The starting design is a nanobody (VHH) modelled against an archaeal SWIM-type domain-containing protein. All structures and binding outcomes here are computational predictions, not measurements.

Target: MGLERMSQKAFKLVKQGRVVKMDNDRYEVVGDHGIYTVARNNAGKLHCTCQGFQTRGRCSHVVAVMIYEAERRRRRKKDVEEKWWNMGEF

Starting design: QVQLVESGGGLVQAGGSLRLSCAASGFKDSDYNAYWYRQAPGKEREWVAAILSGGSTPEYADSVKGRFTISRDNAKNTVYLQMNSLKPEDTAVYYCYVRDSRHYWGQGTQVTVSA

In silico complex, binder last:
Amino acid sequence: MGLERMSQKAFKLVKQGRVVKMDNDRYEVVGDHGIYTVARNNAGKLHCTCQGFQTRGRCSHVVAVMIYEAERRRRRKKDVEEKWWNMGEF
Amino acid sequence: QVQLVESGGGLVQAGGSLRLSCAASGFKDSDYNAYWYRQAPGKEREWVAAILSGGSTPEYADSVKGRFTISRDNAKNTVYLQMNSLKPEDTAVYYCYVRDSRHYWGQGTQVTVSA
């Protein structure tokens, strides 16, 4: 599977609510053919239990988790900036 | 204690309809995501539909879009799958899957669509 198609699948997974945050920095991804665990190893790198990741070291599930994390980081930053803007300190 | 009980499966002719229910007991509120999966004999289990706690538009596998509708009744903690225009290839055991901080599977309900 090429990188472009993998990214398209990952965005779809996030949009469809199929990335589910667990406790302790672990995720379940509701895939087309099963539910997969994505978690960080001791080096901080995301790993997936799916066969594609085990074979090729990459998969749409890991990309989906990265998109999910990036979107949540942007949302928190925007909320903070809007709070400061709304406090009227100009 | 959470339990999921699916019902509504059965034998139906092609072109017919069935409504599956998944009664979720043991939840104090409706803050969970719900999904339907199905598995035909000799095949891998496949995702069918999703409905989230946050009120997002429901999502569907391409093979069922326009024919199946997932919905939920939060007062009854019950998730539904309305299946219309059924085809023989929809024959499978259908499983309810619910997710909050834990994961739960139902035991499944058989749907058989005859030609």

Numbering is sequential along each chain, not by an antibody scheme. The nanobody leans heavily on its framework: Y37 rests on target V30 and I35 and hydrogen-bonds to the backbone of G31 and G34. Binder W47 lies against target Q16, R18 and D32, binder W105 meets target I35, and binder D62 forms a salt bridge with target K12.

In CDR1, Y35 hydrogen-bonds to the target G17 backbone and touches V30. In CDR2, L52 and E59 meet target G17 and Q16, respectively. In CDR3, Y97 and R99 converge on target E28 through a hydrogen bond and a salt bridge. Each round mutates the incumbent, the best binder so far.

## Round 1: Y35W, E59D, S101Y

Together, Y35W, E59D and S101Y are predicted to be strongly deleterious. No reliable pose emerges, so the cause is uncertain. Tryptophan lacks the hydroxyl with which Y35 can bond to target G17, and aspartate may fall short of target Q16.

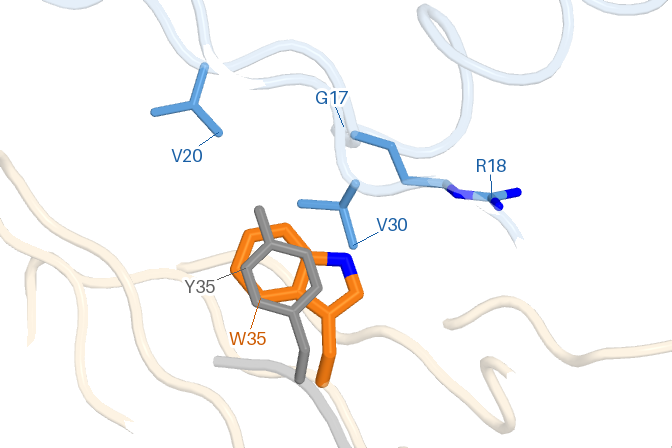
Y35W near target G17, R18, V20 and V30, with the old side chain gray, the new one orange and target residues blue. Here and below, any dashes link polar atoms that lie close in one sampled model; only those that persist from model to model count as bonds in the text.

## Round 2: N33R, E59D, Y97G

The prediction for N33R, E59D and Y97G is strongly deleterious, and the variant cannot be placed with confidence. Binder N33 only grazes the target, whereas Y97 bonds to target E28 and covers I35. Glycine can do neither, which plausibly contributes.

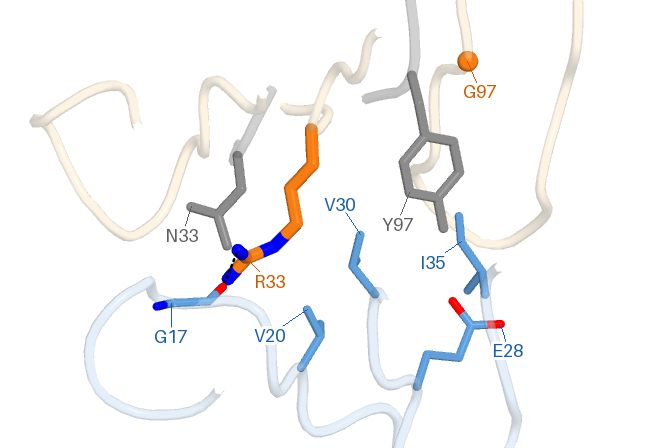
N33R and Y97G with target G17, V20, E28, V30 and I35.

## Round 3: Y35R, Y97R

Pairing Y35R with Y97R is predicted to be highly deleterious, leaving no dependable pose. Although arginine could complement target E28, two flexible cations are probably poor replacements for rings lying on nonpolar target V30 and I35.

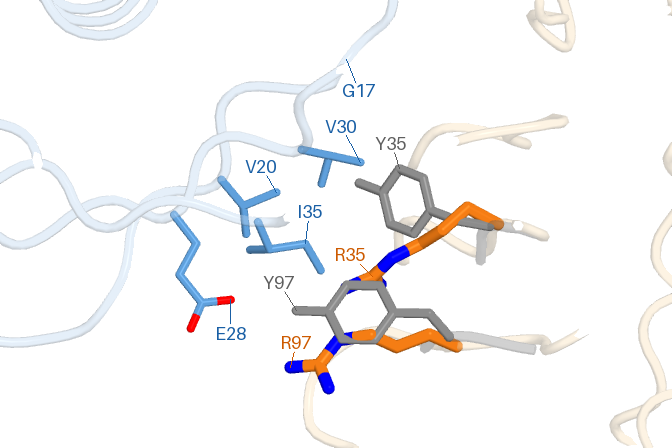
Y35R and Y97R overlaid on the incumbent's pose, near target G17, E28, V30 and I35.

## Round 4: A50V, S101K

A50V with S101K is predicted to be deleterious. Valine, like alanine, only brushes target Q16, while lysine gives up serine's faint contact with target M22 and D23. These small differences do not clearly explain the decline.

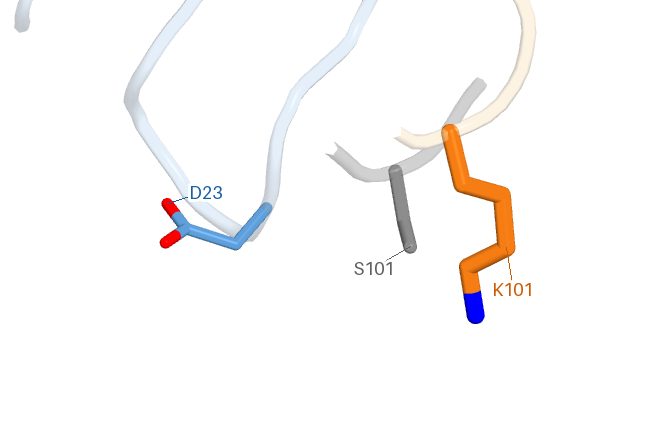
S101K beside target D23.

## Round 5: N33Y, A50L, L52F

A strongly deleterious effect is predicted for N33Y, A50L and L52F. All three enlarge side chains near target Q16 and G17. Crowding is possible, but there is no trustworthy pose to confirm it.

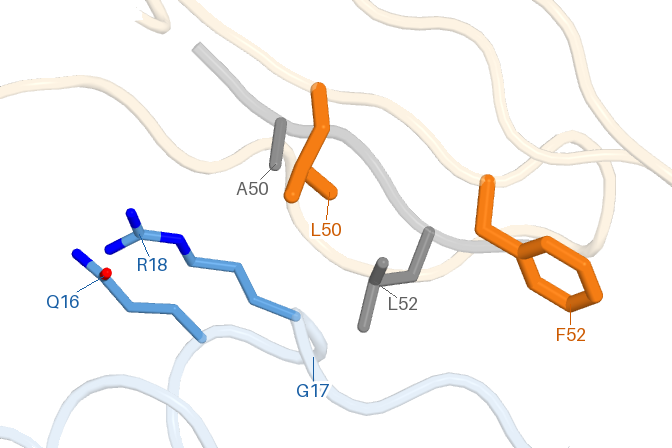
A50L and L52F with target Q16, G17 and R18.

## Round 6: N33Y, E59Q

N33Y plus E59Q is predicted to be severely deleterious, and the binder's placement becomes uncertain. One mutation adds bulk near target G17 and V20, and the other removes a charge beside target Q16. The modest original contacts do not reveal which matters.

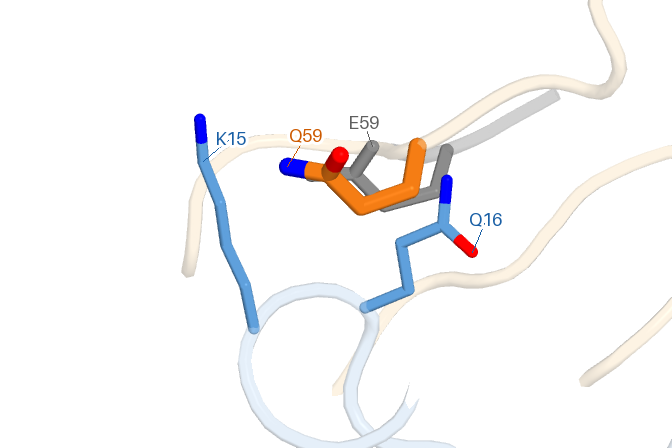
E59Q beside target K15 and Q16.

## Round 7: L52N, E59Q, Y97S

Combining L52N, E59Q and Y97S is predicted to be strongly deleterious. No convincing pose results. Serine keeps a hydroxyl but is probably too short to span target E28 and I35 as tyrosine does; the contacts with target G17 and Q16 may also suffer.

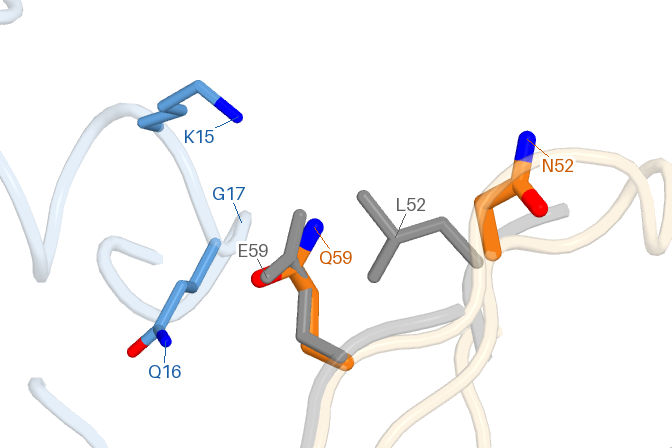
E59Q and L52N overlaid on the incumbent's pose, near target K15, Q16 and G17.

## Round 8: E59Y, H103K

E59Y and H103K are jointly predicted to be deleterious. Yet binder Y59 keeps the contact with target Q16 and adds a hydrogen bond to the K15 backbone, while binder K103 turns a marginal contact with target E28 into a salt bridge. These gains leave the outcome unexplained.

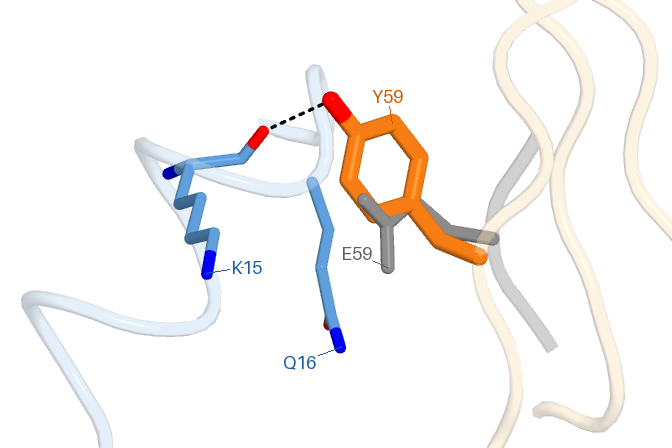
E59Y beside target K15 and Q16.

## Round 9: A50L, S101M

The prediction for A50L with S101M is deleterious. Leucine reaches target Q16 and R18, where alanine only skims Q16, but methionine finds no lasting partner. Covering polar residues with a nonpolar side chain may cost more than it returns. The starting design remains the incumbent.

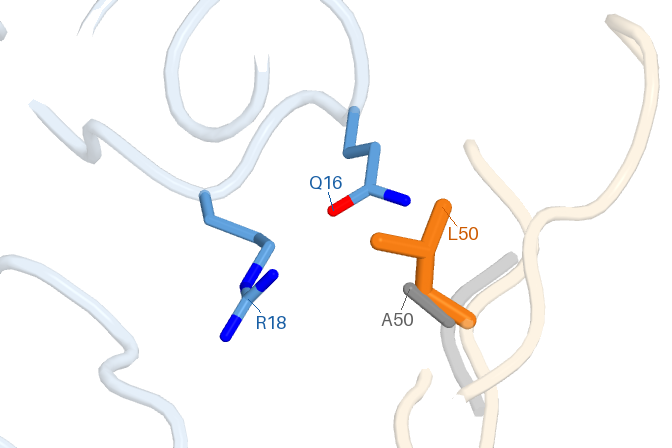
A50L beside target Q16 and R18.

## Round 10: L52S, T57K

L52S with T57K is predicted to be beneficial, and both are carried forward. Binder position 52 trades target G17 for F90, the target's last residue, and position 57, previously unengaged, also meets F90. The smaller serine may make room for the ring while lysine's aliphatic stem lies against it, though neither mutation is tested alone.

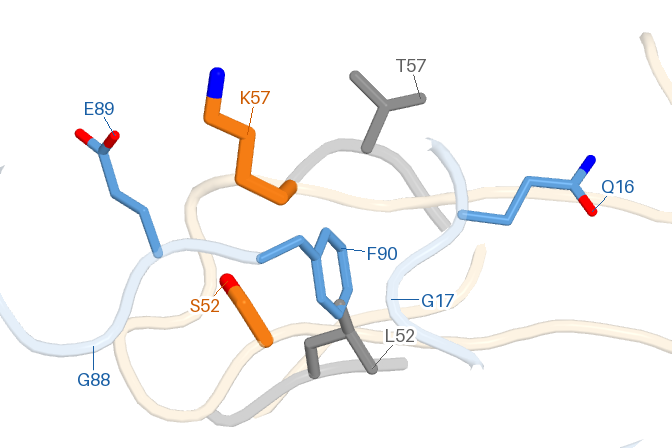
L52S and T57K with target Q16, G17, E89 and F90.

## Round 11: N33H, G54S, H103A

A beneficial effect is predicted for N33H, G54S and H103A, and all three join the incumbent. Binder position 33 touches target F90 before and after, and histidine may suit that ring better. Position 54 stays off the interface, and alanine drops a marginal contact with target E28. The contributions cannot be separated.

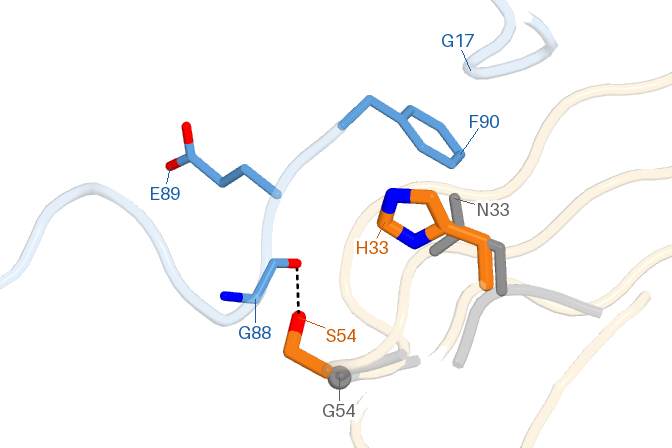
N33H and G54S with target G17, G88, E89 and F90.

## Round 12: D31N, I51W, S53G

D31N, I51W and S53G together are predicted to be deleterious. None of the new residues steadily touches the target, suggesting an indirect effect. Binder H33 and S52 gain contacts with target V20 and G17, respectively, but binder R99 loses its packing against target E28.

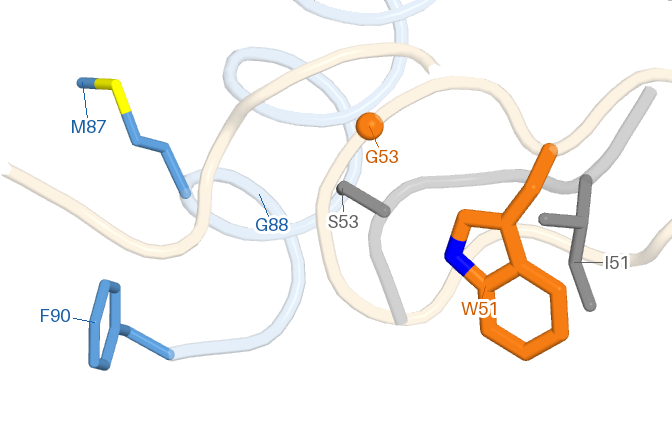
S53G and I51W with target M87, G88 and F90.

## Round 13: Y35K, S52G

Y35K with S52G is predicted to be strongly deleterious, with no reliable pose. In the incumbent, Y35 bonds to target G17 and lies against R18 and V30, a role lysine may fill poorly. Glycine also removes a side chain next to target F90.

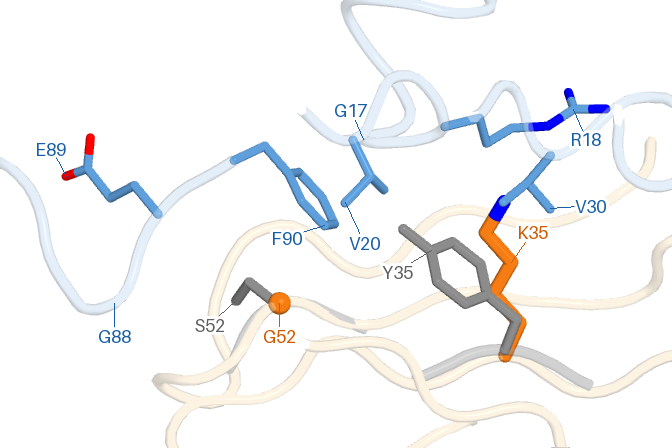
Y35K and S52G overlaid on the incumbent's pose, near target G17, R18, V30 and F90.

## Round 14: D31I, Y35I, R99Y

For D31I, Y35I and R99Y, the prediction is severely deleterious. The complex is too uncertain to read, but isoleucine cannot reproduce Y35's hydrogen bond to target G17, nor tyrosine R99's salt bridge to target E28. Either loss could contribute.

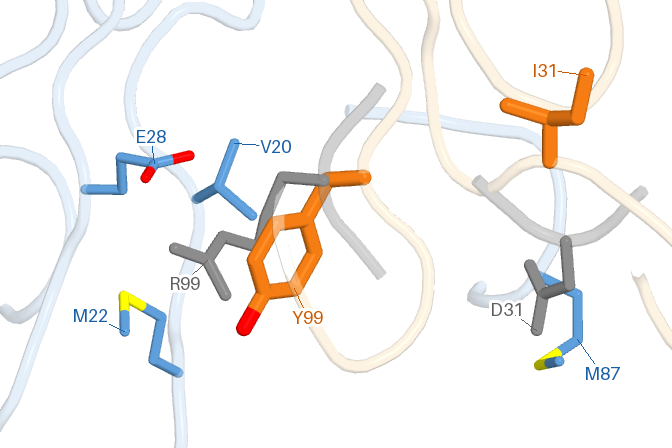
R99Y and D31I overlaid on the incumbent's pose, near target V20, M22, E28 and M87.

## Round 15: Y35F, S52A, Y97G

The set Y35F, S52A and Y97G is predicted to be highly deleterious and yields no credible placement. It strips hydroxyls near target G17 and F90, plus the whole side chain spanning target E28 and I35. Keeping a ring at binder position 35 appears insufficient here.

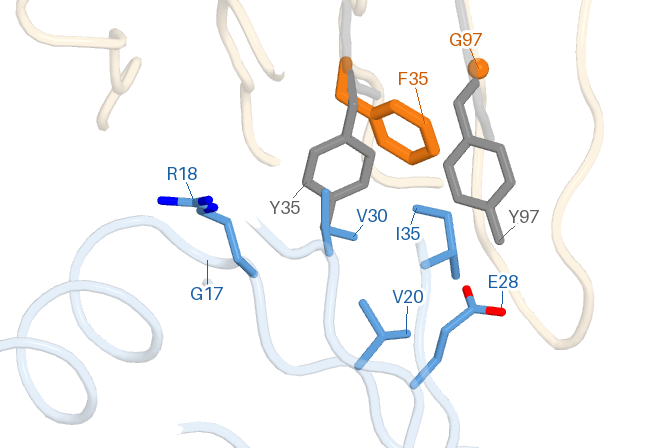
Y35F and Y97G overlaid on the incumbent's pose, near target G17, E28, V30 and I35.

## Round 16: S53R, Y97F

S53R with Y97F is predicted to be strongly deleterious. Binder F97 still rests on target I35 but loses both the hydrogen bond and the packing with E28. Position 53 has no steady contact in either form, so the missing hydroxyl is the likelier cause, although an indirect effect of arginine remains possible.

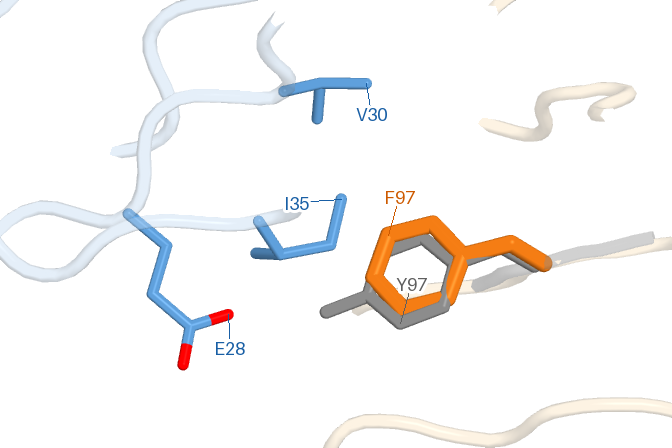
Y97F with target E28, V30 and I35.

## Round 17: E59Y, R99N

A strongly deleterious effect is predicted for E59Y with R99N. The pose shifts: binder position 59 moves from target Q16 to E28, V30 and I35, while position 99 leaves target V20, M22 and E28 to hydrogen-bond with target H33. Binder D62 loses its salt bridge to target K12, and binder W47 and Y97 lose packing with target Q16 and E28. Removing arginine may release an anchor for the original orientation.

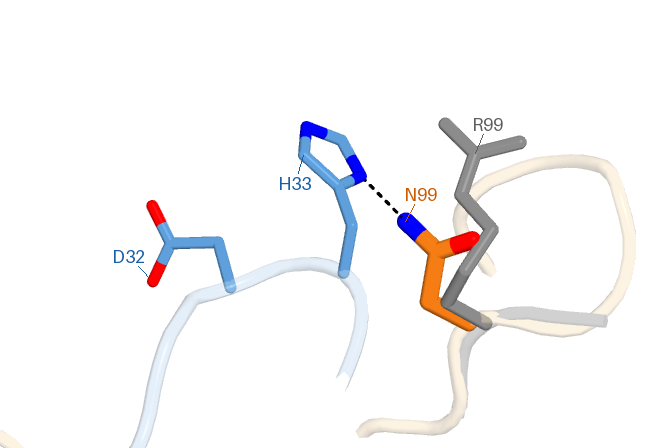
R99N near target D32 and H33, with the old binder overlaid on the new pose.

## The final design and what the target favors

The best design is the round 11 incumbent, carrying N33H, L52S, G54S, T57K and H103A. Relative to the start, the combination is predicted to be strongly beneficial.

Final design: QVQLVESGGGLVQAGGSLRLSCAASGFKDSDYHAYWYRQAPGKEREWVAAISSSGSKPEYADSVKGRFTISRDNAKNTVYLQMNSLKPEDTAVYYCYVRDSRAYWGQGTQVTVSA

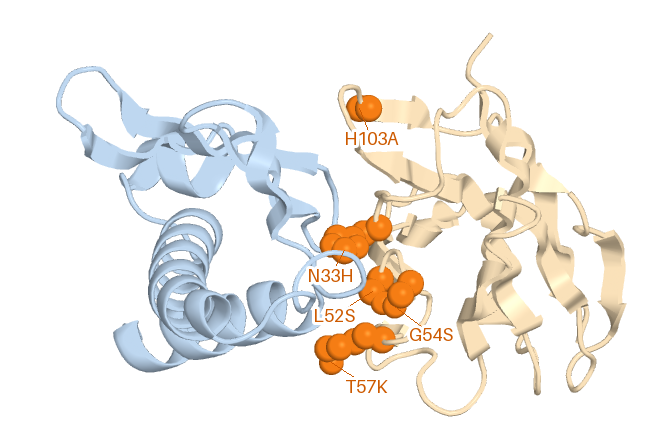
The final complex, with the target pale blue, the binder pale orange and side chains that differ from the start as orange spheres.

The predictions favor aromatic side chains that cover target V30 and I35 while hydrogen-bonding nearby, as binder Y35, Y37 and Y97 do. Target E28 appears best served by a tyrosine hydroxyl at binder position 97 and an arginine at 99, which also lies on target V20 and M22. Framework Y37, W47, D62 and W105 support the modelled interface, along with E44 and R45 at target H33, but none is tested by mutation.

The predicted gains accompany changes around target F90: a small serine at binder position 52, lysine at 57 and histidine at 33. Every variant replacing binder Y35, Y97 or R99 fares far worse, and those replacing E59 or enlarging A50 or S101 also lose ground. Because mutations always come in groups, these preferences are inferences, but the predictions favor preserving the tyrosine and arginine core, avoiding extra bulk near target Q16, and refining the edge that meets target F90.